Antibody variants against a nuclear transport factor 2 family protein

The binder, an antibody Fv, covered a largely helical surface and its adjoining loops on a nuclear transport factor 2 family protein from Roseobacteraceae. This surface combined hydrophobic side chains with acidic residues and exposed backbone.

Target sequence: MDKKSIILDFLNAALGDPGDFDLGRYFTEEATFCGPVTGGQIIPMMEWVEFKLVVQGLVGPSSFEVMNAIEQDDWISMRIRISAKCLSTAEMIVAYDCLMARFEGDRIAEYIGHMDYFTFFQDLGLIPPGSLHACLSGQRMVWE

Starting design: VH: EVTLKESGPALVKPTQTLTLTCTFSGFSLLAYFLGIGWIRQPPGKALEWLANIWHRDLKFYNPSLKNRLTISKDTSKNQVVLTMTNMDPVDTATYYCARGIAILLNVWGQGTMVTVSS VL: DIQMTQSPSSLSASVGDRVTITCLASEDLDPKLAWYQQKPGKAPKLLIYAAFRLYSGVPSRFSGSGSGTDYTLTISSLQPEDFATYYCQQAYSYSITFGGGTKVEIK

In silico complex, binder last:
């Protein structure tokens, strides 16, 4: 399988059907993850599997469409449109992820996911509508 | 392998301050989705959440106990510390630390029994 | 604070029985509810999250259901290792609260 197909197969296995996901099929034993949710830290990919539980509590099975793909040497970069049903509202939401992955053979050794969580949480109703606009205008949001 | 272990005194006198340390391994408390929570359980009674701490010192406390609790972390030592002031015999319980994925508590320490008596 | 009411407080059952435990919340949880199993002298273990999703390694005889304020944990065929106390936890608010627990005992 080419790099694009391996990543799509992984995403569908992990976020389309949570029942029989096998990390070792797609990732090297020492594979790492980095993204906005890691606070800039590089973590073992196994910890991403734990994070996946959070997503599965918020949305139903996700579907993926490749918008852009650029490949060089062992690396692929992809921009992906993600569609999922919000579990609390039943509304379909769309989000975008920009990922980079480095392969060692047919397995991913480094996975960098940079999803737009601000828009994602806003569309799920977890961040108030208009929050991005408020922040761009310099307004301070506070807990009540 | 992810592990957590509670340490601190087994016996505390009324009015004293309890200090408990959670030492963890197998993960880094720097990812935004990971945190450490403290939960207690009096003998034969239900679980009661006390506090949790996440990245960049984001902290939440049980509202009924917030004036008595302080949670802090030292990520260089893989430790989270809970202090609870003005201990009373009703605070006698097993105290657990647990790793949270968001607010789901997926890995727990073995717990440590704290008895409050004169 | 979200109040969690769990029922029954205890029950007796035989191996092979279907067991149902109920958790009632004081407000809509937007099915953000978790179930934990605790055996005597041990720490709790996560069983179910998001009301119906099985945590990794949990046997398929466990299932969860419910929405709004009413939630149910079901064990389809009780096994000897399932005799334990079960707790629900609301996962909706930062102020985490647990139900009072349901002790499942051998009949």
């Amino acid at each position: 399988m080419d790099k694009k197909s391996i990543i799509l197969d992984f995403l569908n296995a992990a976020l389309g059907d949570p029942g029989d996901f096998d990390l070792g099929r797609y990732f090297t034993e020492e594979a790492t993850f980095c993204g906005p949710v890691t606070g800039g830290q590089i973590i073992p990919m196994m910890e991403w599997v734990e994070f996946k539980l959070v997503v599965q509590g918020l949305v139903g099975p996700s579907s993926f469409e490749v918008m852009n793909a650029i490949e060089q040497d062992d690396w692929i970069s992809m921009r992906i449109r993600i569609s999922a049903k919000c579990l609390s509202t039943a509304e379909m939401i769309v989000a975008y992820d920009c990922l980079m992955a480095r392969f060692e053979g047919d397995r991913i050794a480094e996975y960098i996911g940079h999803m737009d969580y601000f828009t994602f949480f806003q569309d799920l109703g977890l961040i108030p509508p208009g929050s991005l606009h408020a922040c761009l205008s310099g307004q301070r949001m506070v807990w009540e | 392998e992810v592990t957590l272990k509670e340490s601190g005194p087994a016996l505390v006198k009324p009015t004293q301050t309890l200090t408990l340390t959670c030492t963890f391994s197998g993960f880094s408390l720097l990812a935004y989705f990971l945190g450490i929570g403290w939960i207690r359980q009096p003998p034969g009674k239900a679980l009661e959440w006390l506090a949790n701490i996440w990245h960049r010192d984001l902290k939440f406390y049980n509202p009924s106990l917030k004036n008595r609790l302080t949670i802090s972390k030292d990520t260089s030592k893989n430790q989270v510390v809970l202090t609870m002031t003005n201990m009373d015999p009703v605070d006698t319980a097993t105290y657990y630390c647990a790793r949270g994925i968001a607010i789901l508590l997926n890995v727990w320490g073995q717990g440590t029994m704290v008895t409050v008596s004169s | 604070d979200i109040q969690m009411t769990q029922s029954p407080s205890s029950l007796s059952a035989s191996v092979g029985d279907r067991v149902t435990i109920t958790c009632l919340a004081s407000e809509d949880l937007d099915p953000k509810l978790a179930w934990y199993q605790q055996k005597p002298g041990k720490a709790p273990k996560l069983l179910i999250y998001a009301a119906f999703r099985l945590y990794s390694g949990v046997p398929s005889r466990f299932s969860g259901s419910g929405s709004g304020t009413d939630y149910t944990l079901t064990i389809s065929s009780l096994q000897p290792e399932d005799f334990a106390t079960y707790y629900c936890q609301q996962a909706y608010s930062y102020s985490i609260t647990f139900g009072g627990g349901t002790k499942v005992e051998i009949k």

Positions were numbered sequentially along each chain, not by an antibody scheme. Binder residues carry the label VH or VL, and unlabelled residues belong to the target. All structures were predicted, and every outcome was computed from them rather than measured.

At the start, CDR-H1 lay against the region around V37, and CDR-H3 met E50. CDR-L2 covered L53, Q56 and G57, while the other VL loops reached S88 and W143. Each round modified the best design so far, called the reference, and was compared with it.

1. Changing D to K at VL position 30 and Y to D at VL position 94 was expected to make little difference, so the reference stood. The lysine still rested against S88 but lacked the aspartate's hydrogen bond, and VL D94 lost the tyrosine's contact with W143. These contacts may have been dispensable, or offset by new ones such as that of VL P31 with L87.

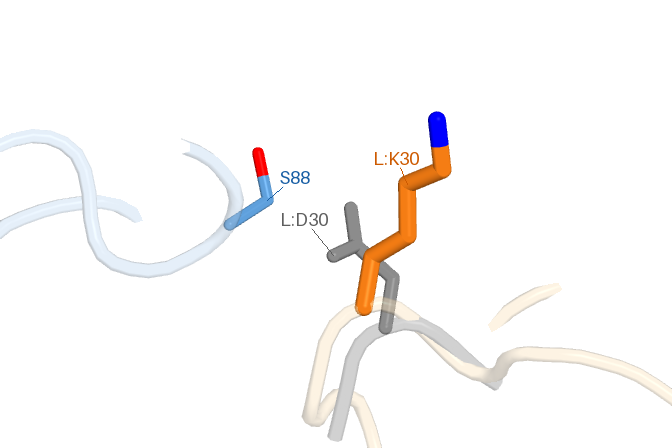
The D to K change at VL position 30 beside S88, with the old side chain gray, the new one orange and the target residue blue. Here and below, any dashes link polar atoms that lie close in one sampled model; a bond that most other predictions lack is treated as absent in the text.

2. Changing S to T at VH position 28 and Y to W at VL position 55 was expected to help, and this design became the reference. The threonine gave up a marginal contact with E47, while the tryptophan lay against L53 as the tyrosine had. VH I101 gained contact with V54 and VL Y49 hydrogen-bonded to the L53 backbone, although VL D30 lost its hold on S88. The larger ring may have seated the binder better on the helix, but neither change was tested alone.

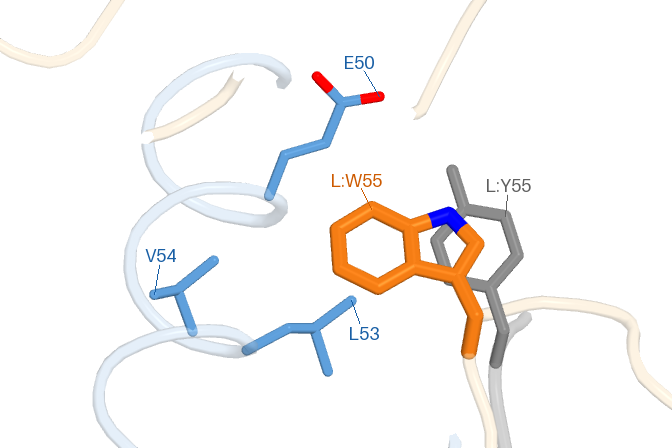
The Y to W change at VL position 55, with E50, L53 and V54.

3. With F to Q at VH position 33 and R to L at VL position 53, the design was expected to be a much weaker binder and was discarded. The phenylalanine had covered hydrophobic V37, I43 and F51, and the arginine had hydrogen-bonded to the backbone of Q56 and V59, which a leucine side chain cannot do. Either loss could have mattered, but the variant could not be placed reliably on the target.

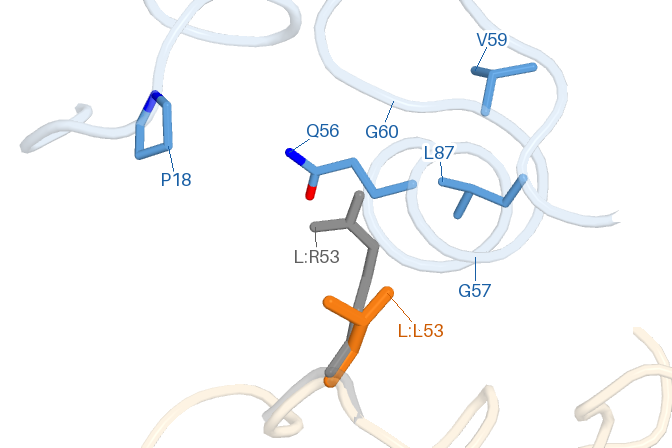
The R to L change at VL position 53, with Q56, G57 and V59.

4. Changing G to L at VH position 26 and A to G at VH position 31 left expected binding about the same, and the reference was kept. VH position 26 only grazed E47 with either residue. The alanine had rested on T38, whereas glycine merely brushed V37 and T38, suggesting that the methyl group contributed little.

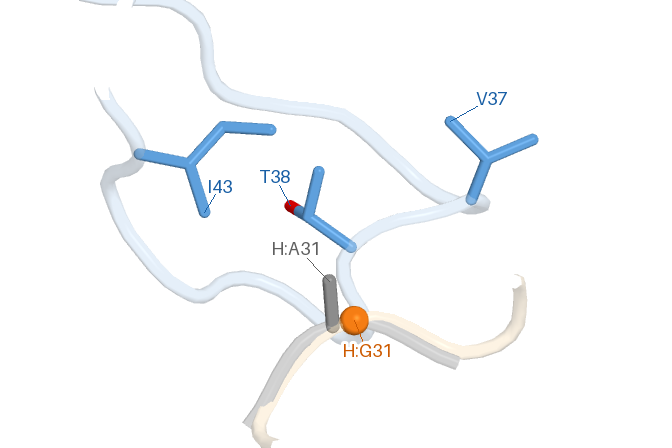
The A to G change at VH position 31, with V37, T38 and I43.

5. Together, Y to Q at VH position 32 and A to R at VL position 50 were expected to hurt and were not retained. The glutamine preserved the backbone-to-backbone hydrogen bond with V37 and added a bond to the P36 backbone. The arginine stayed against G57 and also bonded to its backbone. The extra bonds may not have repaid the cost of removing water from these flexible polar side chains.

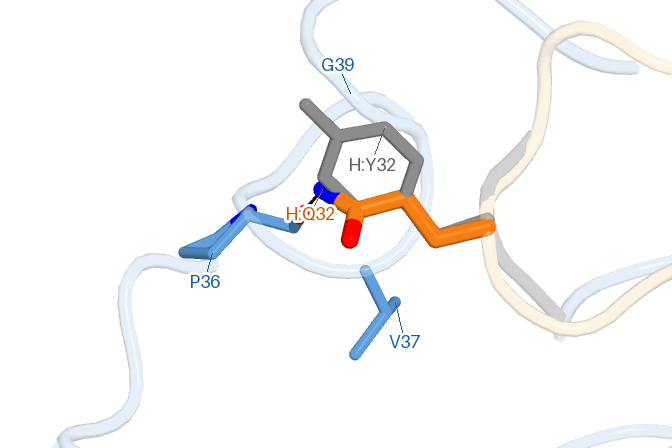
The Y to Q change at VH position 32, with P36, V37 and G39.

6. Changing R to G at VH position 99 and I to V at VH position 101 was expected to hurt greatly, leaving the reference in place. The arginine had formed a salt bridge with E50, and the isoleucine had lain against E50 and V54. No dependable binding geometry emerged for the variant. Loss of the charge pair was a plausible cause, although this round did not separate the changes.

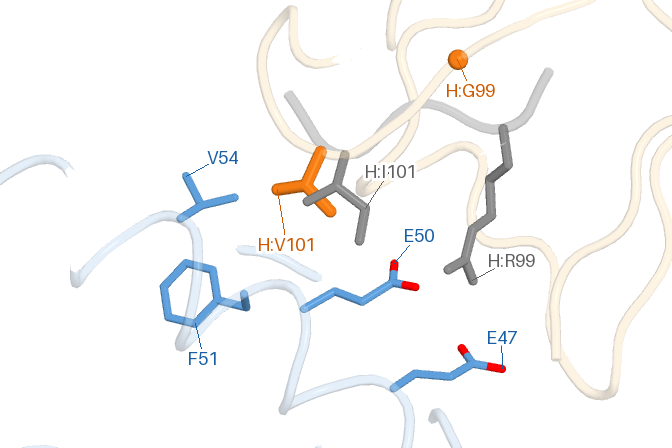
The R to G change at VH position 99 and I to V at VH position 101, with E47, E50, F51 and V54.

7. A design with F to P at VH position 33 and R to K at VH position 99 was expected to bind about as well as the reference and did not replace it. Lysine maintained the salt bridge with E50. Proline kept contact with V37 but not I43 or F51, and VH Y32 lost contact with G39. A smaller nonpolar residue therefore seemed adequate at VH position 33, at least in this pairing.

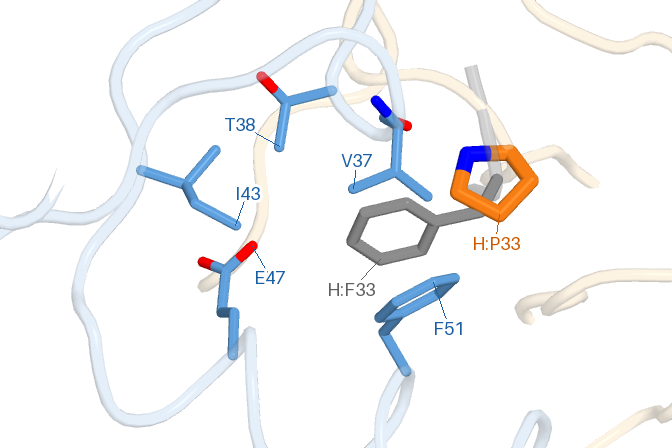
The F to P change at VH position 33, with V37, I43 and F51.

8. Changing N to R at VH position 106 and S to Q at VL position 56 was expected to give a weaker binder, and both were dropped. The arginine formed a salt bridge with E50, which the asparagine had only skimmed in the reference, while the glutamine lost the serine's slight contact with L53. These contacts did not readily explain the decline, though E50, already paired with VH R99, may have had little to offer a second positive charge.

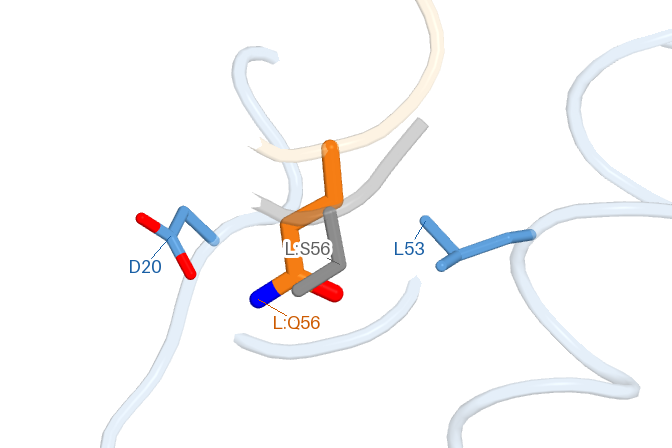
The S to Q change at VL position 56, with the target's D20 and L53.

9. The combination of R to K at VH position 99 and S to A at VL position 56 was expected to be neutral, so the reference remained. Lysine again paired with E50, and alanine, like serine, lightly touched L53. Together with round 7, this suggested that either long, positively charged side chain could serve at VH position 99.

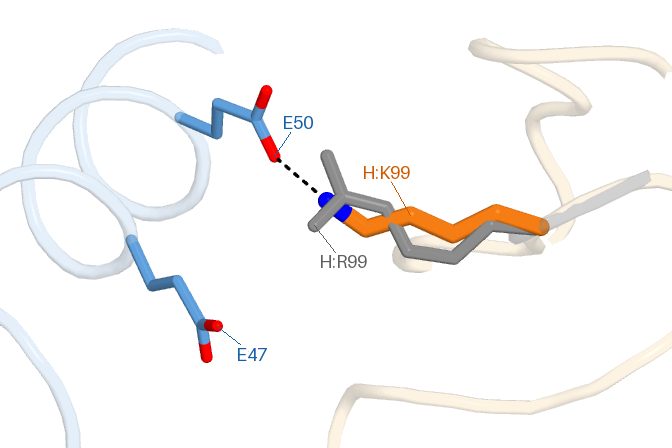
The R to K change at VH position 99, with E47 and E50.

10. With F to Y at VH position 27 and R to Y at VH position 99, the design was expected to be a far weaker binder and was set aside. VH Y27 met I43, whereas the phenylalanine had grazed E47, and VH Y99 found no stable contact to replace the salt bridge. The binder shifted, gaining some contacts but losing those of VH L30 with Q41 and VH A31 with T38, along with the backbone bond from VH Y32 to V37. The salt bridge may thus have helped to position the wider interface.

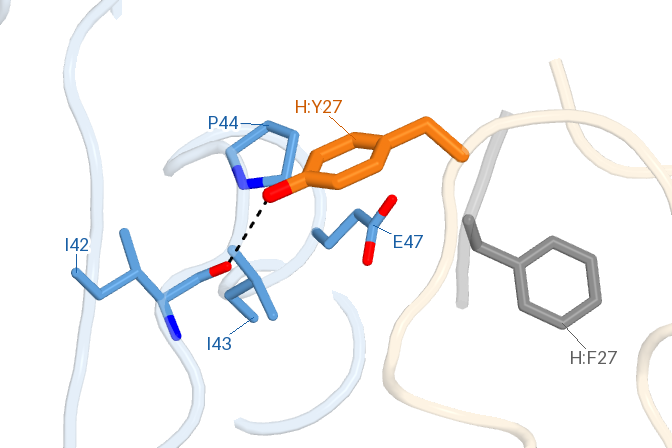
The F to Y change at VH position 27, with I43 and E47.

11. Changing L to K at VH position 30 and D to K at VL position 30 was expected to hurt, and neither was carried forward. VH K30 lay against Q41 as the leucine had, while VL K30 lost a faint contact with S88. Because the VL change had been tolerated in round 1, the loss of the nonpolar leucine was the likelier cause, although the backgrounds differed.

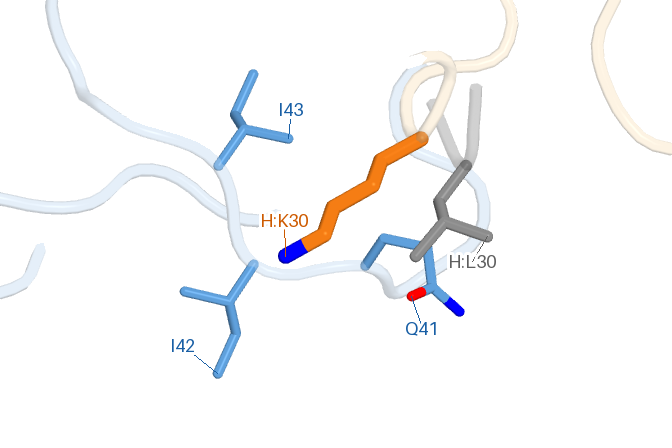
The L to K change at VH position 30, with Q41, I42 and I43.

12. From I to T at VH position 101 and F to L at VL position 52, a weaker binder was expected, and the reference held. Threonine kept the contacts with E50 and V54 and added a hydrogen bond to E50, but leucine lost the phenylalanine's contact with L87. Reduced hydrophobic burial at either site may have outweighed the new bond.

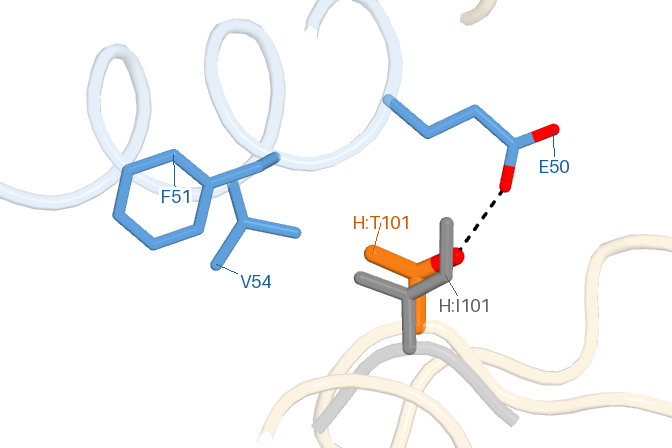
The I to T change at VH position 101, with E50, F51 and V54.

13. Changing R to H at VH position 99 and R to T at VL position 53 was expected to hurt severely, and the variant was rejected. Its placement on the target was too uncertain to assign contacts. Histidine is mostly uncharged at neutral pH and threonine is short, so they were probably poor substitutes for the arginines that had engaged E50 and the backbone of Q56 and V59.

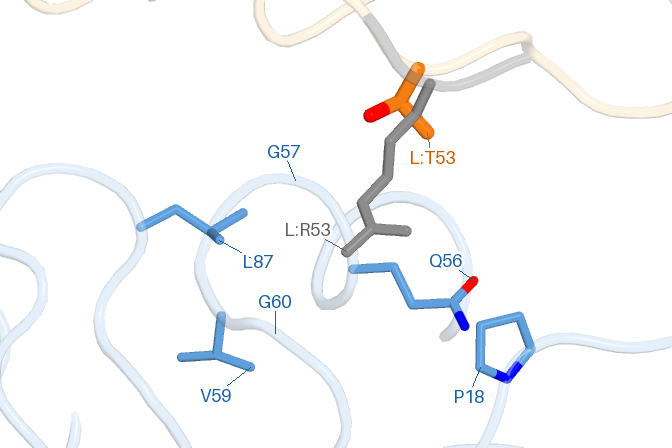
The R to T change at VL position 53, with Q56, G57 and V59.

14. With I to V at VH position 101 and P to H at VL position 31, the design was expected to be a stronger binder and became the reference. Valine retained the contacts with E50 and V54, and neither residue at VL position 31 steadily touched the target. The benefit may have been indirect, since VH F33 gained contact with E47 and VL D30 recovered its packing and hydrogen bond with S88. Valine's presence here also pointed to the lost arginine as the likelier problem in round 6.

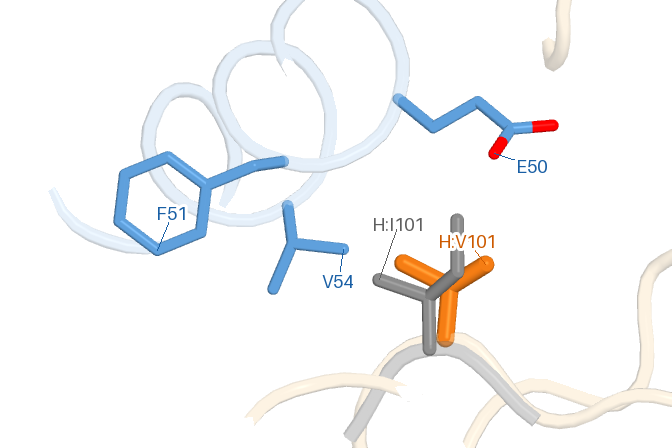
The I to V change at VH position 101, with E50, F51 and V54.

The best design came from round 14 and carried four changes: S to T at VH position 28, I to V at VH position 101, P to H at VL position 31 and Y to W at VL position 55. It was expected to be a much stronger binder than the start, and its interface was predicted with moderate confidence.

Final design: VH: EVTLKESGPALVKPTQTLTLTCTFSGFTLLAYFLGIGWIRQPPGKALEWLANIWHRDLKFYNPSLKNRLTISKDTSKNQVVLTMTNMDPVDTATYYCARGVAILLNVWGQGTMVTVSS VL: DIQMTQSPSSLSASVGDRVTITCLASEDLDHKLAWYQQKPGKAPKLLIYAAFRLWSGVPSRFSGSGSGTDYTLTISSLQPEDFATYYCQQAYSYSITFGGGTKVEIK

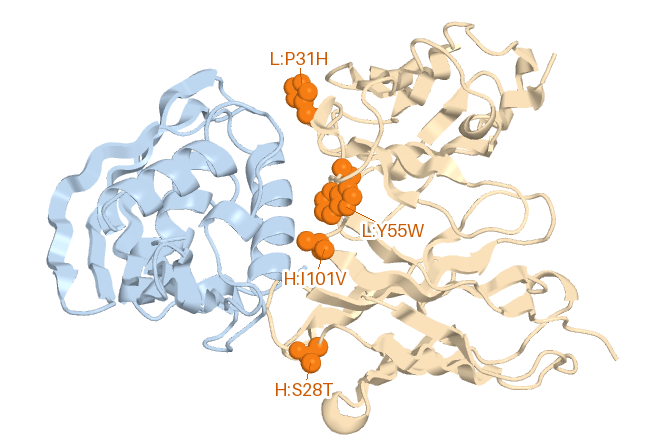
The whole final complex, with the target pale blue, the binder pale orange and the side chains that differ from the start as orange spheres.

Overall, the predictions favored arginine or lysine at VH position 99 opposite E50, with nonpolar valine or isoleucine at VH position 101 against V54. In CDR-H1, they favored leucine at VH position 30, tyrosine at VH position 32 along V37, and a nonpolar residue at VH position 33. The preferred VL surface had arginine at position 53 bonding to the target backbone, a small residue at position 50 against G57, and aromatic rings at positions 49 and 55 on L53 and at position 52 on L87. Because changes came in pairs, these individual preferences remained inferences. The predictions argued against removing the positive charge at VH position 99 or VL position 53, adding another beside E50, or trading nonpolar surface for extra hydrogen bonds.